Editing a nanobody against the FAD assembly factor SdhE

The starting design is a 124-residue nanobody that sits against a mostly helical face of SdhE, a protein from Gammaproteobacteria. Residues are numbered sequentially along each chain, not by an antibody scheme.

Target sequence: MTAKGKLVTLGKTLWRCRRGARELDALLHPYVKAYYEEFSVAQRVTLNQLLACPDPDLLDWFLNRTQPESPSLAVLVNDISQFNRRER

Starting nanobody: QVQLQESGGGLVQTGGSLRLSCKASGRSFSNYIMAWSRQAPGKQREFVASIDPSGGRTYYSGSVKGRFTVSRDNAKETVYLQMNDLKPEDSAVYYCAAIDPDSVGFSGGASEYWGRGTQVTVSS

Predicted starting complex, target first:
């Protein structure tokens, strides 16, 4: 499980965390940097689904204005939020 | 695969309480993240609460935080949702979900398994 392709995938994923909204960048990048290499395949796929969502939806979810329909995405959004509170 | 059966729904007055249960049948309950979602008529299904496999981490939507408590008993393969201070806007079908963080679903996310739901109706 030491394929070079998985390490490159972290770099691409971190790059995708920098999609313009300052608040989103600050929430996503530290979490992905801390945990992505420890994720299973399913966890990486779910994170990439989240990163593919439009910035307005992500902002609404992180601001607790709405919730994702998918419970997997909702759990991930909440885990990211909790991670960022703990880092304070 | 896992099958989920919700129970405990019913009619309750505003300010009242209900406790929902979700019994899992199948293997590996202790490995699943368990979640509750709800859907009112004409609305999208929304996340309510979740609990990690060990029970140590819980998450709540803003609309229920402070009023609802999720818990689990891995020996009984059951997850609970204690709902206090119920309001008419809490009226919905409540669904239990099991999330397998180690298995990829057909849509490319973690595998999600759903119960059939239980109706909660809060009268004014």
């Amino acid at each position: 499980m030491t394929a070079k392709g998985k390490l490159v995938t972290l770099g691409k994923t971190l790059w995708r965390c920098r999609r313009g909204a300052r608040e989103l960048d600050a929430l996503l990048h530290p979490y992905v940097k801390a945990y992505y290499e420890e994720f299973s395949v399913a966890q990486r796929v779910t994170l990439n689904q989240l990163l593919a969502c439009p910035d307005p939806d992500l902002l609404d979810w992180f601001l607790n204005r709405t919730q994702p329909e998918s419970p997997s995405l909702a759990v991930l959004v909440n885990d990211i939020s909790q991670f960022n509170r703990r880092e304070r | 695969q896992v099958q989920l059966q919700e129970s405990g729904g019913g009619l309750v007055q505003t300010g009242g309480s209900l406790r929902l249960s979700c019994k899992a049948s199948g293997r590996s309950f202790s490995n699943y993240i368990m979640a509750w979602s709800r859907q009112a008529p004409g609305k999208q299904r929304e996340f309510v609460a979740s609990i990690d496999p060990s029970g140590g981490r819980t998450y709540y939507s803003g609309s229920v935080k402070g009023r609802f408590t999720v818990s689990r008993d891995n020996a009984k393969e059951t997850v609970y949702l204690q709902m206090n201070d119920l309001k008419p806007e809490d009226s919905a079908v409540y669904y239990c979900a099991a999330i397998d963080p180690d298995s990829v679903g057909f849509s490319g996310g973690a595998s999600e398994y759903w119960g059939r739901g239980t109706q909660v109706t809060v009268s004014s």

The binder's CDR3 loop runs past target Ser40, Ala42, Thr46 and Gln49, while its Ile99 and Glu112 meet target Pro71 and Ser72. From CDR2, binder Arg57 and Tyr59 reach target Asp79. Binder Ile33 rests on target Val75, and framework residues Gln44, Phe47 and Trp114 lie against target Glu69, Ala74 and Pro71, respectively.

Every structure and outcome here is a computed prediction, not a laboratory measurement. All edits are to the binder, and each mutant is compared with the parent sequence, meaning the best design so far.

Mutant 1. Problem: Would Asp102Tyr + Val104Ile + Gly108His make the binder better? Solution: Probably not; it looks far worse. In the parent sequence, Val104 packs against target Ala42, Asp102 grazes Ser40 and Ala42, and Gly108 skims Val45 and Gln49. The mutant has no reliable pose. All three replacements are larger, so crowding is a plausible cause.

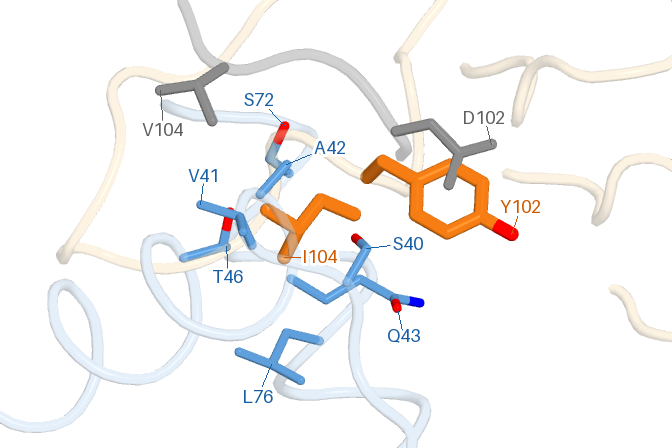
Val104Ile and Asp102Tyr overlaid on the parent pose near target Ser40 and Ala42, with old side chains gray, new ones orange and target residues blue. In every panel, a dashed line is a polar contact in that particular model; a bond that most other predictions lack is treated as absent in the text.

Mutant 2. Problem: Is Ala35Leu + Tyr59Met + Gly109Leu bad news for binding? Solution: Yes, predicted binding suffers badly, and no placement is trustworthy. Parent Tyr59 packs against target Asn78 and Asp79 and hydrogen-bonds to Asp79 and Gln82; methionine lacks its ring and hydroxyl. The leucines also add bulk, at 35 near target Pro71 and at 109 near Val45, Thr46 and Gln49.

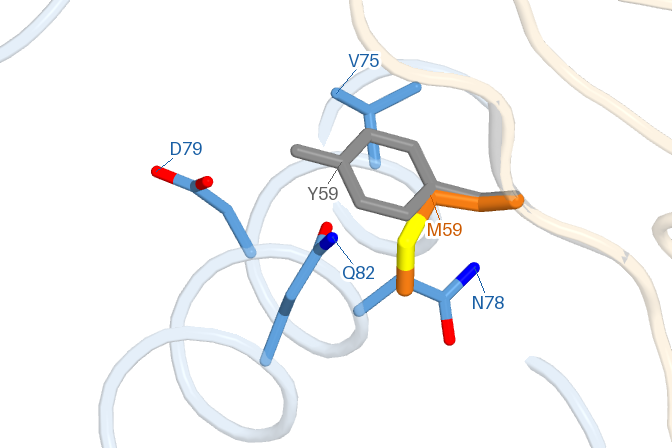
Tyr59Met overlaid on the parent pose beside target Asn78, Asp79 and Gln82.

Mutant 3. Problem: How does Gly56Ser + Asp102Asn + Ser107Asn rate as a modification? Solution: Beneficial, most likely, and it becomes the parent sequence. The contacts do not explain why. Position 56 still has no steady partner, and Asn102 grazes target Ser40 and Ala42 as aspartate did, now without the charge. Position 107 loses a backbone hydrogen bond to target Gln49, and binder Ala110 loses one to Thr46. Neither bond seems essential.

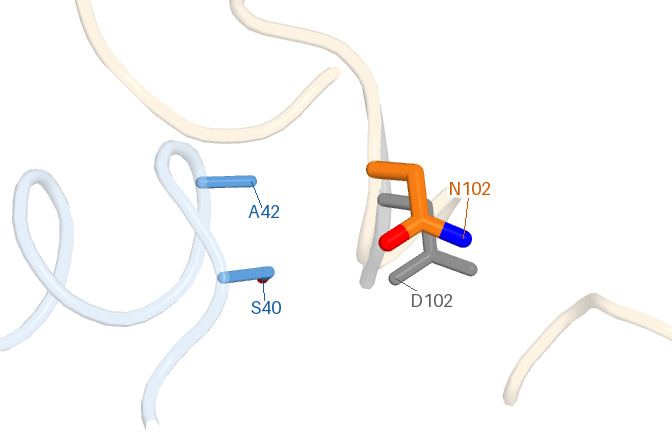
Asp102Asn beside target Ser40 and Ala42.

Mutant 4. Problem: Would Tyr59Asn + Glu112Thr improve the binder? Solution: Probably not; it looks worse. Asn59 still packs against target Asn78 but loses tyrosine's hydrogen bonds to Asp79 and Gln82. Glu112 hydrogen-bonds to target Ser70 and Ser72 and lies against Pro71, whereas Thr112 holds no steady contact. Both replacements are polar but apparently too short.

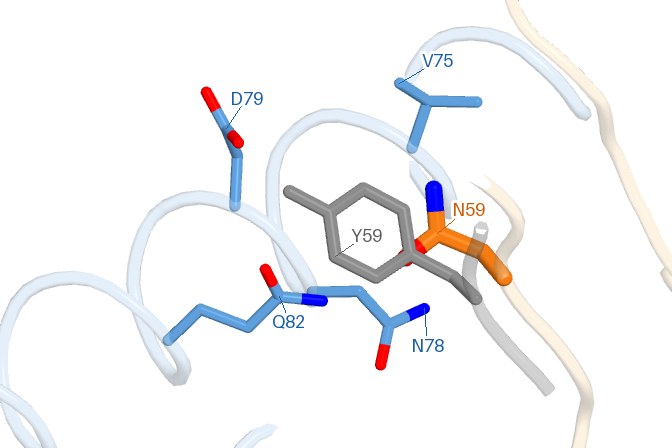
Tyr59Asn beside target Asn78, Asp79 and Gln82.

Mutant 5. Problem: Frankly, does Ile99Val + Pro101Ile hurt binding? Solution: Yes, binding is predicted to suffer. Val99 packs against target Pro71 and Ser72 just as isoleucine does. Ile101 keeps the backbone hydrogen bond to target Ser40 and adds packing against Gln43. The contacts leave the decline unexplained, though losing proline's rigidity could loosen CDR3.

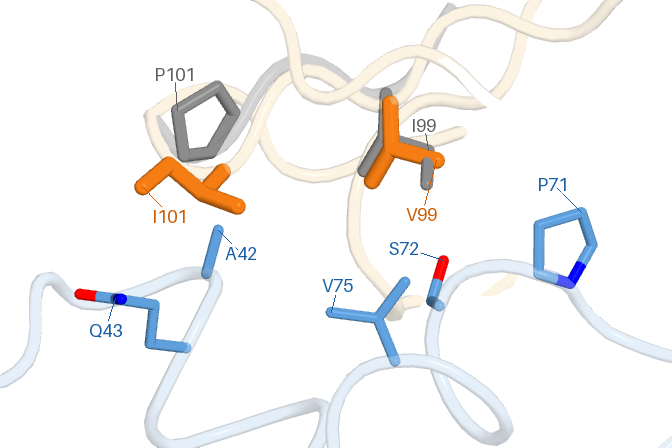
Pro101Ile and Ile99Val near target Ala42, Gln43, Pro71 and Ser72.

Mutant 6. Problem: What rating does Gly109Leu + Glu112Asp earn? Solution: Very harmful, most likely, with no dependable pose. Aspartate keeps the charge of Glu112 but is one carbon shorter, and may fall short of target Ser70 and Ser72. Leucine also puts a branched side chain where glycine skims target Val45 and Gln49. Either could be responsible.

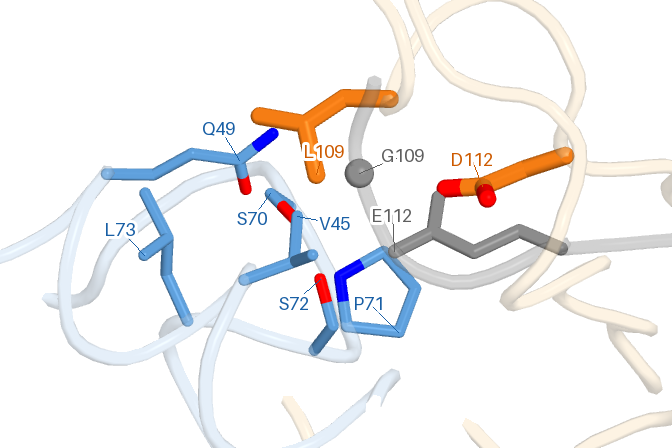
Glu112Asp and Gly109Leu near target Val45, Gln49, Ser70 and Ser72.

Mutant 7. Problem: Would Ile33Leu + Asn107Ile + Gly109Tyr make a better binder? Solution: Probably not; it looks much worse, and its position on the target is uncertain. Leucine reshapes a CDR1 side chain that rests on target Val75, and isoleucine replaces a polar group near Gln49. As in mutants 2 and 6, Gly109 gains a large side chain, which the loop may be unable to accommodate.

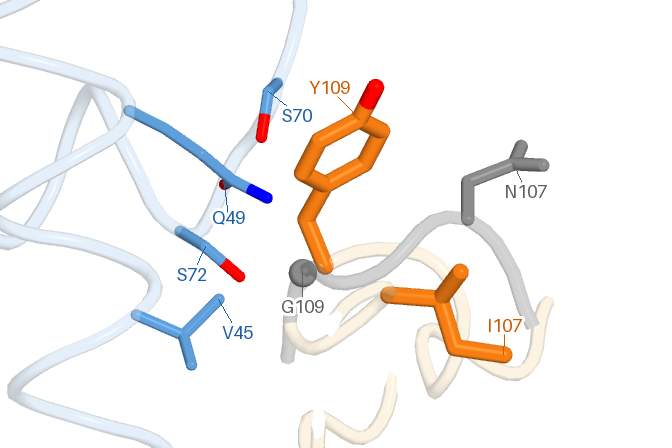
Gly109Tyr and Asn107Ile near target Val45, Gln49, Ser70 and Ser72.

Mutant 8. Problem: Is Arg57Lys + Gly108Asp bad for binding? Solution: Yes, predicted binding falls sharply, and no convincing complex forms. Parent Arg57 makes a salt bridge with target Asp79, despite the like charge of nearby Arg86. Lysine stays positive but lacks arginine's broad hydrogen-bonding head. Asp108 meanwhile brings bulk and charge toward target Val45 and Gln49, so lysine alone cannot be blamed.

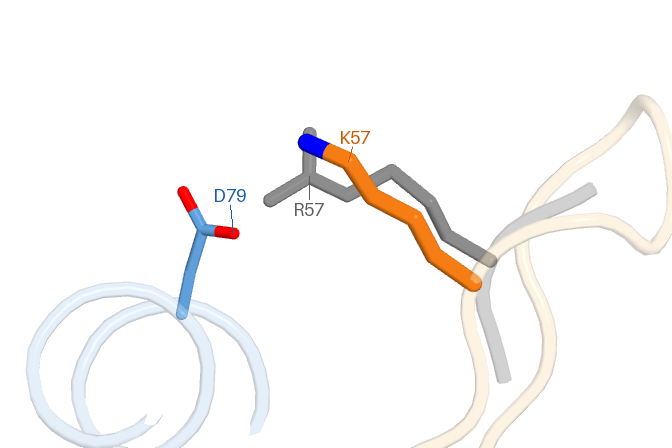
Arg57Lys beside target Asp79.

Mutant 9. Problem: How should Tyr59Gln + Pro101Tyr be rated? Solution: Harmful, most likely. Gln59 keeps only the packing against target Asn78, losing the bonds to Asp79 and Gln82 as asparagine did. Tyr101 retains the backbone bond to target Ser40, packs against Gln43 and Thr46, and hydrogen-bonds to the backbone of Ser72. Those gains apparently cannot offset the lost tyrosine, the lost proline, or both.

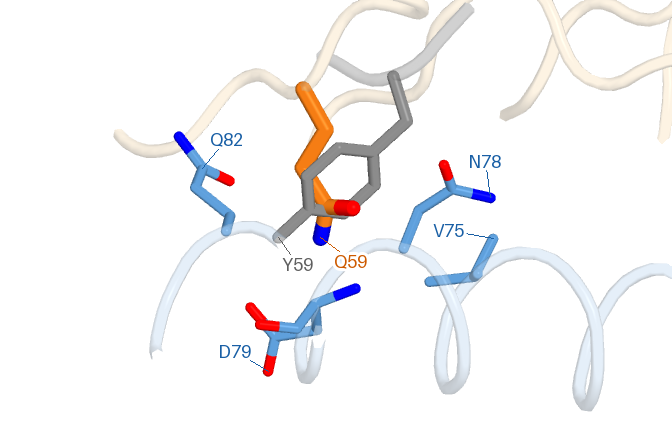
Tyr59Gln beside target Asn78, Asp79 and Gln82.

Mutant 10. Problem: Would Asp52Asn + Ile99Leu + Ala110Gly help the binder? Solution: Probably not; it looks far worse and lacks a credible pose. Parent Asp52 has no steady target contact, Ile99 packs against target Pro71 and Ser72, and Ala110 brushes Ala42, Thr46 and Ser72. The edits remove a charge, move a branch and add flexibility, but the contacts single out none of them.

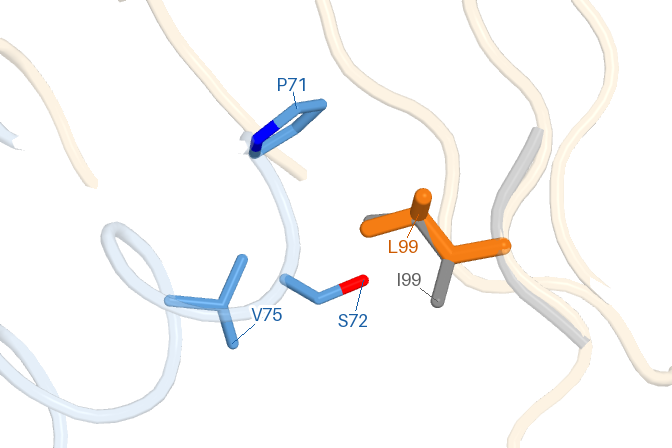
Ile99Leu overlaid on the parent pose beside target Pro71, Ser72 and Val75.

Mutant 11. Problem: Honestly, is Ala97Ile + Gly108His bad news? Solution: Yes, modelled binding suffers greatly, and the nanobody finds no settled position. Parent Ala97 only brushes target Pro71, and Gly108 skims Val45 and Gln49. Light contact need not mean spare room: isoleucine and histidine may crowd the target or distort CDR3.

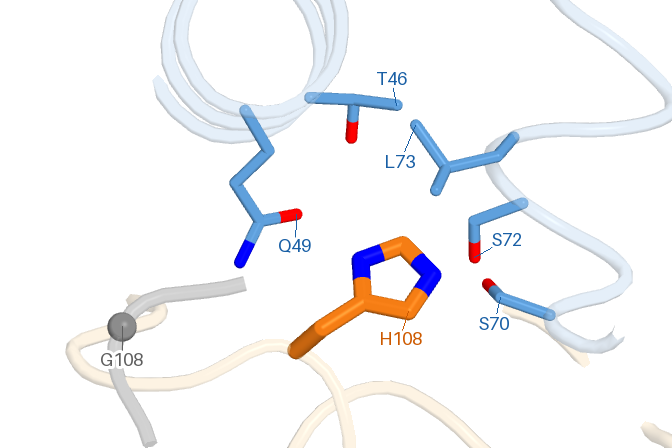
Gly108His overlaid on the parent pose near target Thr46, Gln49 and Ser72.

Mutant 12. Problem: How does Ile99Ser + Pro101Gly rate? Solution: Strongly harmful, most likely, with no reliable pose. Serine removes most of the nonpolar surface that meets target Pro71. Glycine could still offer Pro101's backbone bond to target Ser40, but it trades the stiffest residue for the most flexible, which may leave the loop poorly shaped.

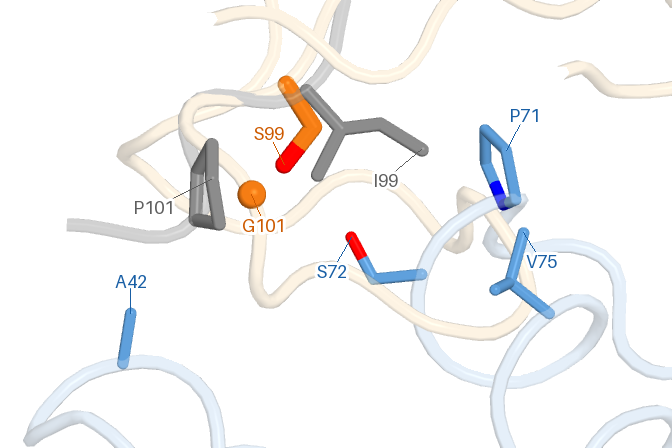
Ile99Ser and Pro101Gly overlaid on the parent pose near target Ala42, Pro71 and Ser72.

Mutant 13. Problem: Would Ile99Ala + Asp100Gly + Gly108Phe make the binder better? Solution: Probably not; it looks much worse, and its placement is unresolved. Alanine shrinks the side chain covering target Pro71 and Ser72, and glycine replaces an aspartate that grazes Ala42. Phenylalanine, like histidine and aspartate before it, may not fit where Gly108 passes target Val45 and Gln49.

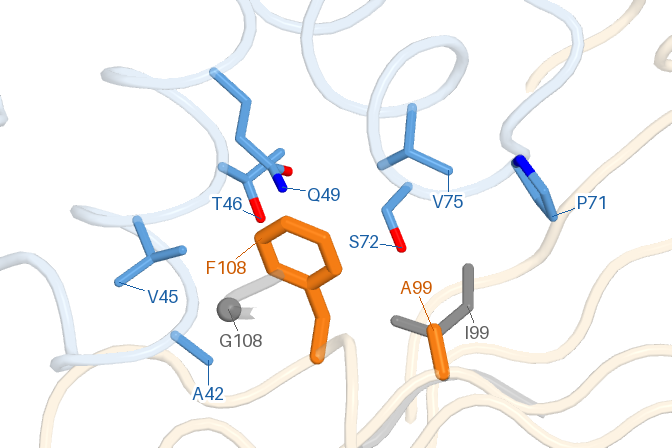
Gly108Phe and Ile99Ala overlaid on the parent pose near target Val45, Gln49, Pro71 and Ser72.

Mutant 14. Problem: Does Gly109Asn + Glu112His spell trouble for binding? Solution: Yes, a large loss is predicted, with no trustworthy pose. Histidine can hydrogen-bond, but it lacks the flexible carboxylate with which Glu112 engages target Ser70 and Ser72. Asparagine at 109, near target Val45 and Gln49, suggests that even a modest polar side chain may be unwelcome there.

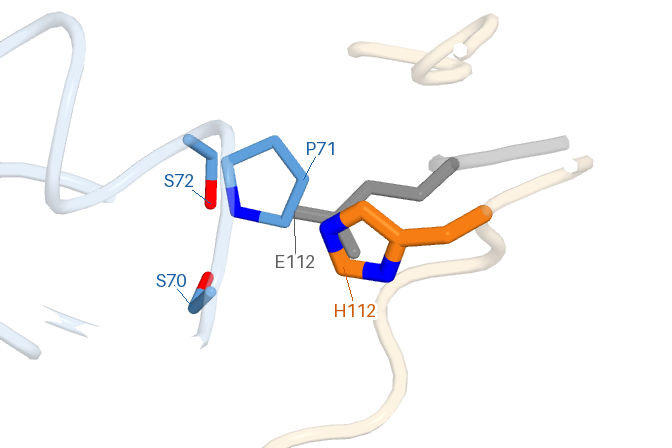
Glu112His beside target Ser70, Pro71 and Ser72.

Mutant 15. Problem: What is the verdict on Asp52Asn + Ile99Leu + Phe106Val? Solution: Very harmful, most likely; no dependable complex emerges. Of the original residues, only Ile99 has steady target contacts, with Pro71 and Ser72. Asp52 and Phe106 might support the binder's own loops. This mutant shares two edits with mutant 10, so the comparison cannot separate them.

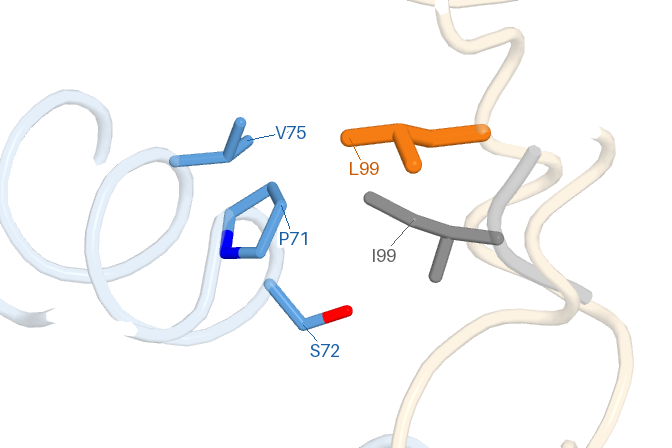
Ile99Leu beside target Pro71, Ser72 and Val75.

Mutant 16. Problem: Would Tyr59Trp + Ala97Ser + Gly109Asp improve the binder? Solution: Probably not; it looks far worse, with no clear pose. Tryptophan is aromatic but bulkier, and lacks the hydroxyl tyrosine offers target Asp79 and Gln82. Serine adds polarity near target Pro71, and aspartate puts a charged side chain in Gly109's place beside Val45 and Gln49.

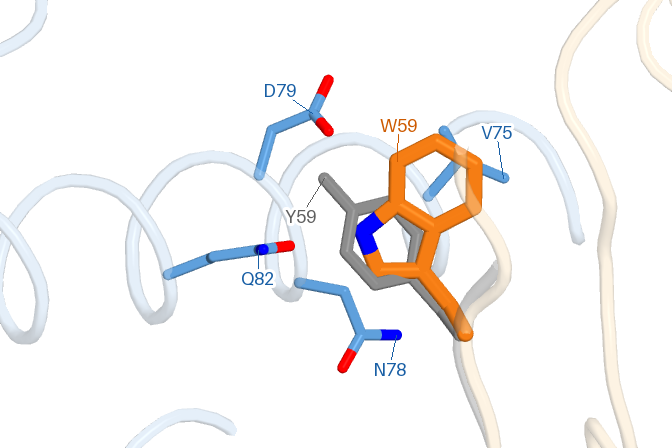
Tyr59Trp overlaid on the parent pose beside target Asn78, Asp79 and Gln82.

Mutant 17. Problem: Is Tyr59Thr + Ala110Thr + Glu112Thr bad news for binding? Solution: Yes, expected binding drops steeply, and the pose is unreliable. Threonine's hydroxyl probably sits too close to the backbone to reach target Asp79 and Gln82 from 59, or Ser70 and Ser72 from 112. Thr110 also adds a branch where alanine brushes target Ala42, Thr46 and Ser72.

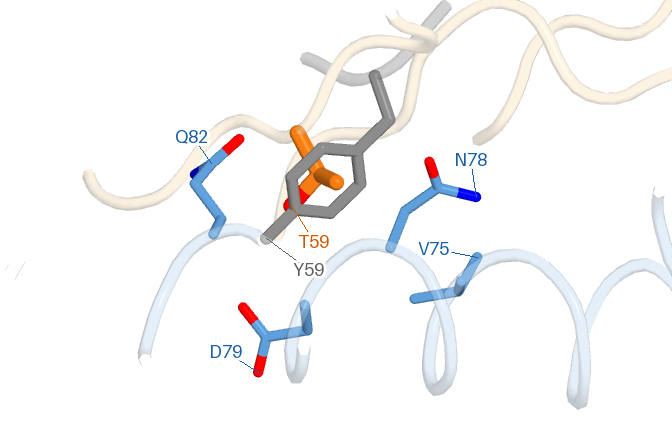
Tyr59Thr beside target Asn78, Asp79 and Gln82.

Mutant 18. Problem: How does Ile99Leu + Ser103Ala rate as a modification? Solution: Beneficial, most likely, and both edits are kept. Leu99 still packs against target Pro71, though no longer against Ser72, and Ala103 grazes Ala42 as serine did. The contacts neither explain the gain nor credit one edit. Leucine is evidently tolerated here, which shifts suspicion in mutants 10 and 15 to the accompanying edits, particularly their shared Asp52Asn.

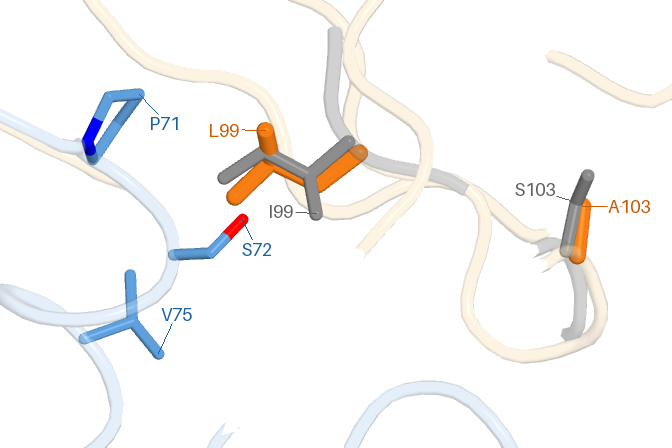
Ile99Leu, from Ile99Leu + Ser103Ala, beside target Pro71, Ser72 and Val75.

The best design overall is mutant 18, carrying Gly56Ser + Ile99Leu + Asp102Asn + Ser103Ala + Ser107Asn. It is predicted to be far better than the start, although confidence in its interface is only moderate.

Final nanobody: QVQLQESGGGLVQTGGSLRLSCKASGRSFSNYIMAWSRQAPGKQREFVASIDPSGSRTYYSGSVKGRFTVSRDNAKETVYLQMNDLKPEDSAVYYCAALDPNAVGFNGGASEYWGRGTQVTVSS

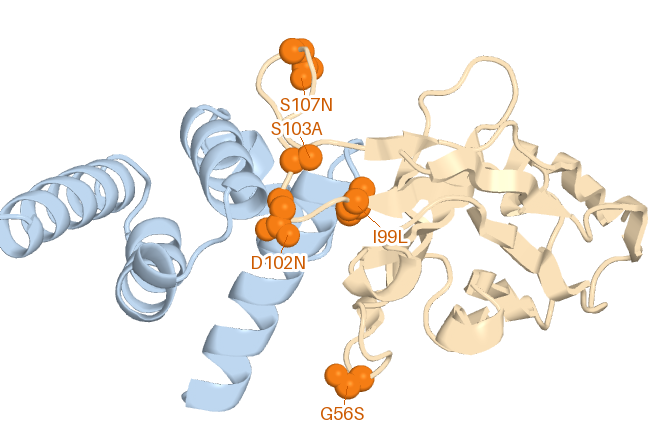
The whole final complex, with the target pale blue, the binder pale orange and side chains that differ from the start as orange spheres.

What, then, does SdhE want from a binder? The predictions favor nonpolar cover for target Pro71, supplied by binder Leu99, Phe47 and Trp114, with Ile33 against target Val75. They favor a long acidic side chain, Glu112, for target Ser70 and Ser72. At target Asp79 they favor the salt bridge from Arg57, alongside Tyr59, whose ring packs against the helix and whose hydroxyl can also reach Gln82. Binder Pro101 makes backbone bonds to target Ser40 and Ala42, and Val104 rests on Val45, while small, uncharged residues at 102 and 103 suit this edge.

The predictions disfavor replacing Tyr59, Pro101 or Glu112, shrinking residue 99, or adding any of the tested side chains at Gly108 and Gly109. Asp52 may also be worth keeping, despite having no steady target contact. Because every mutant combines edits, these preferences are inferences from recurring patterns.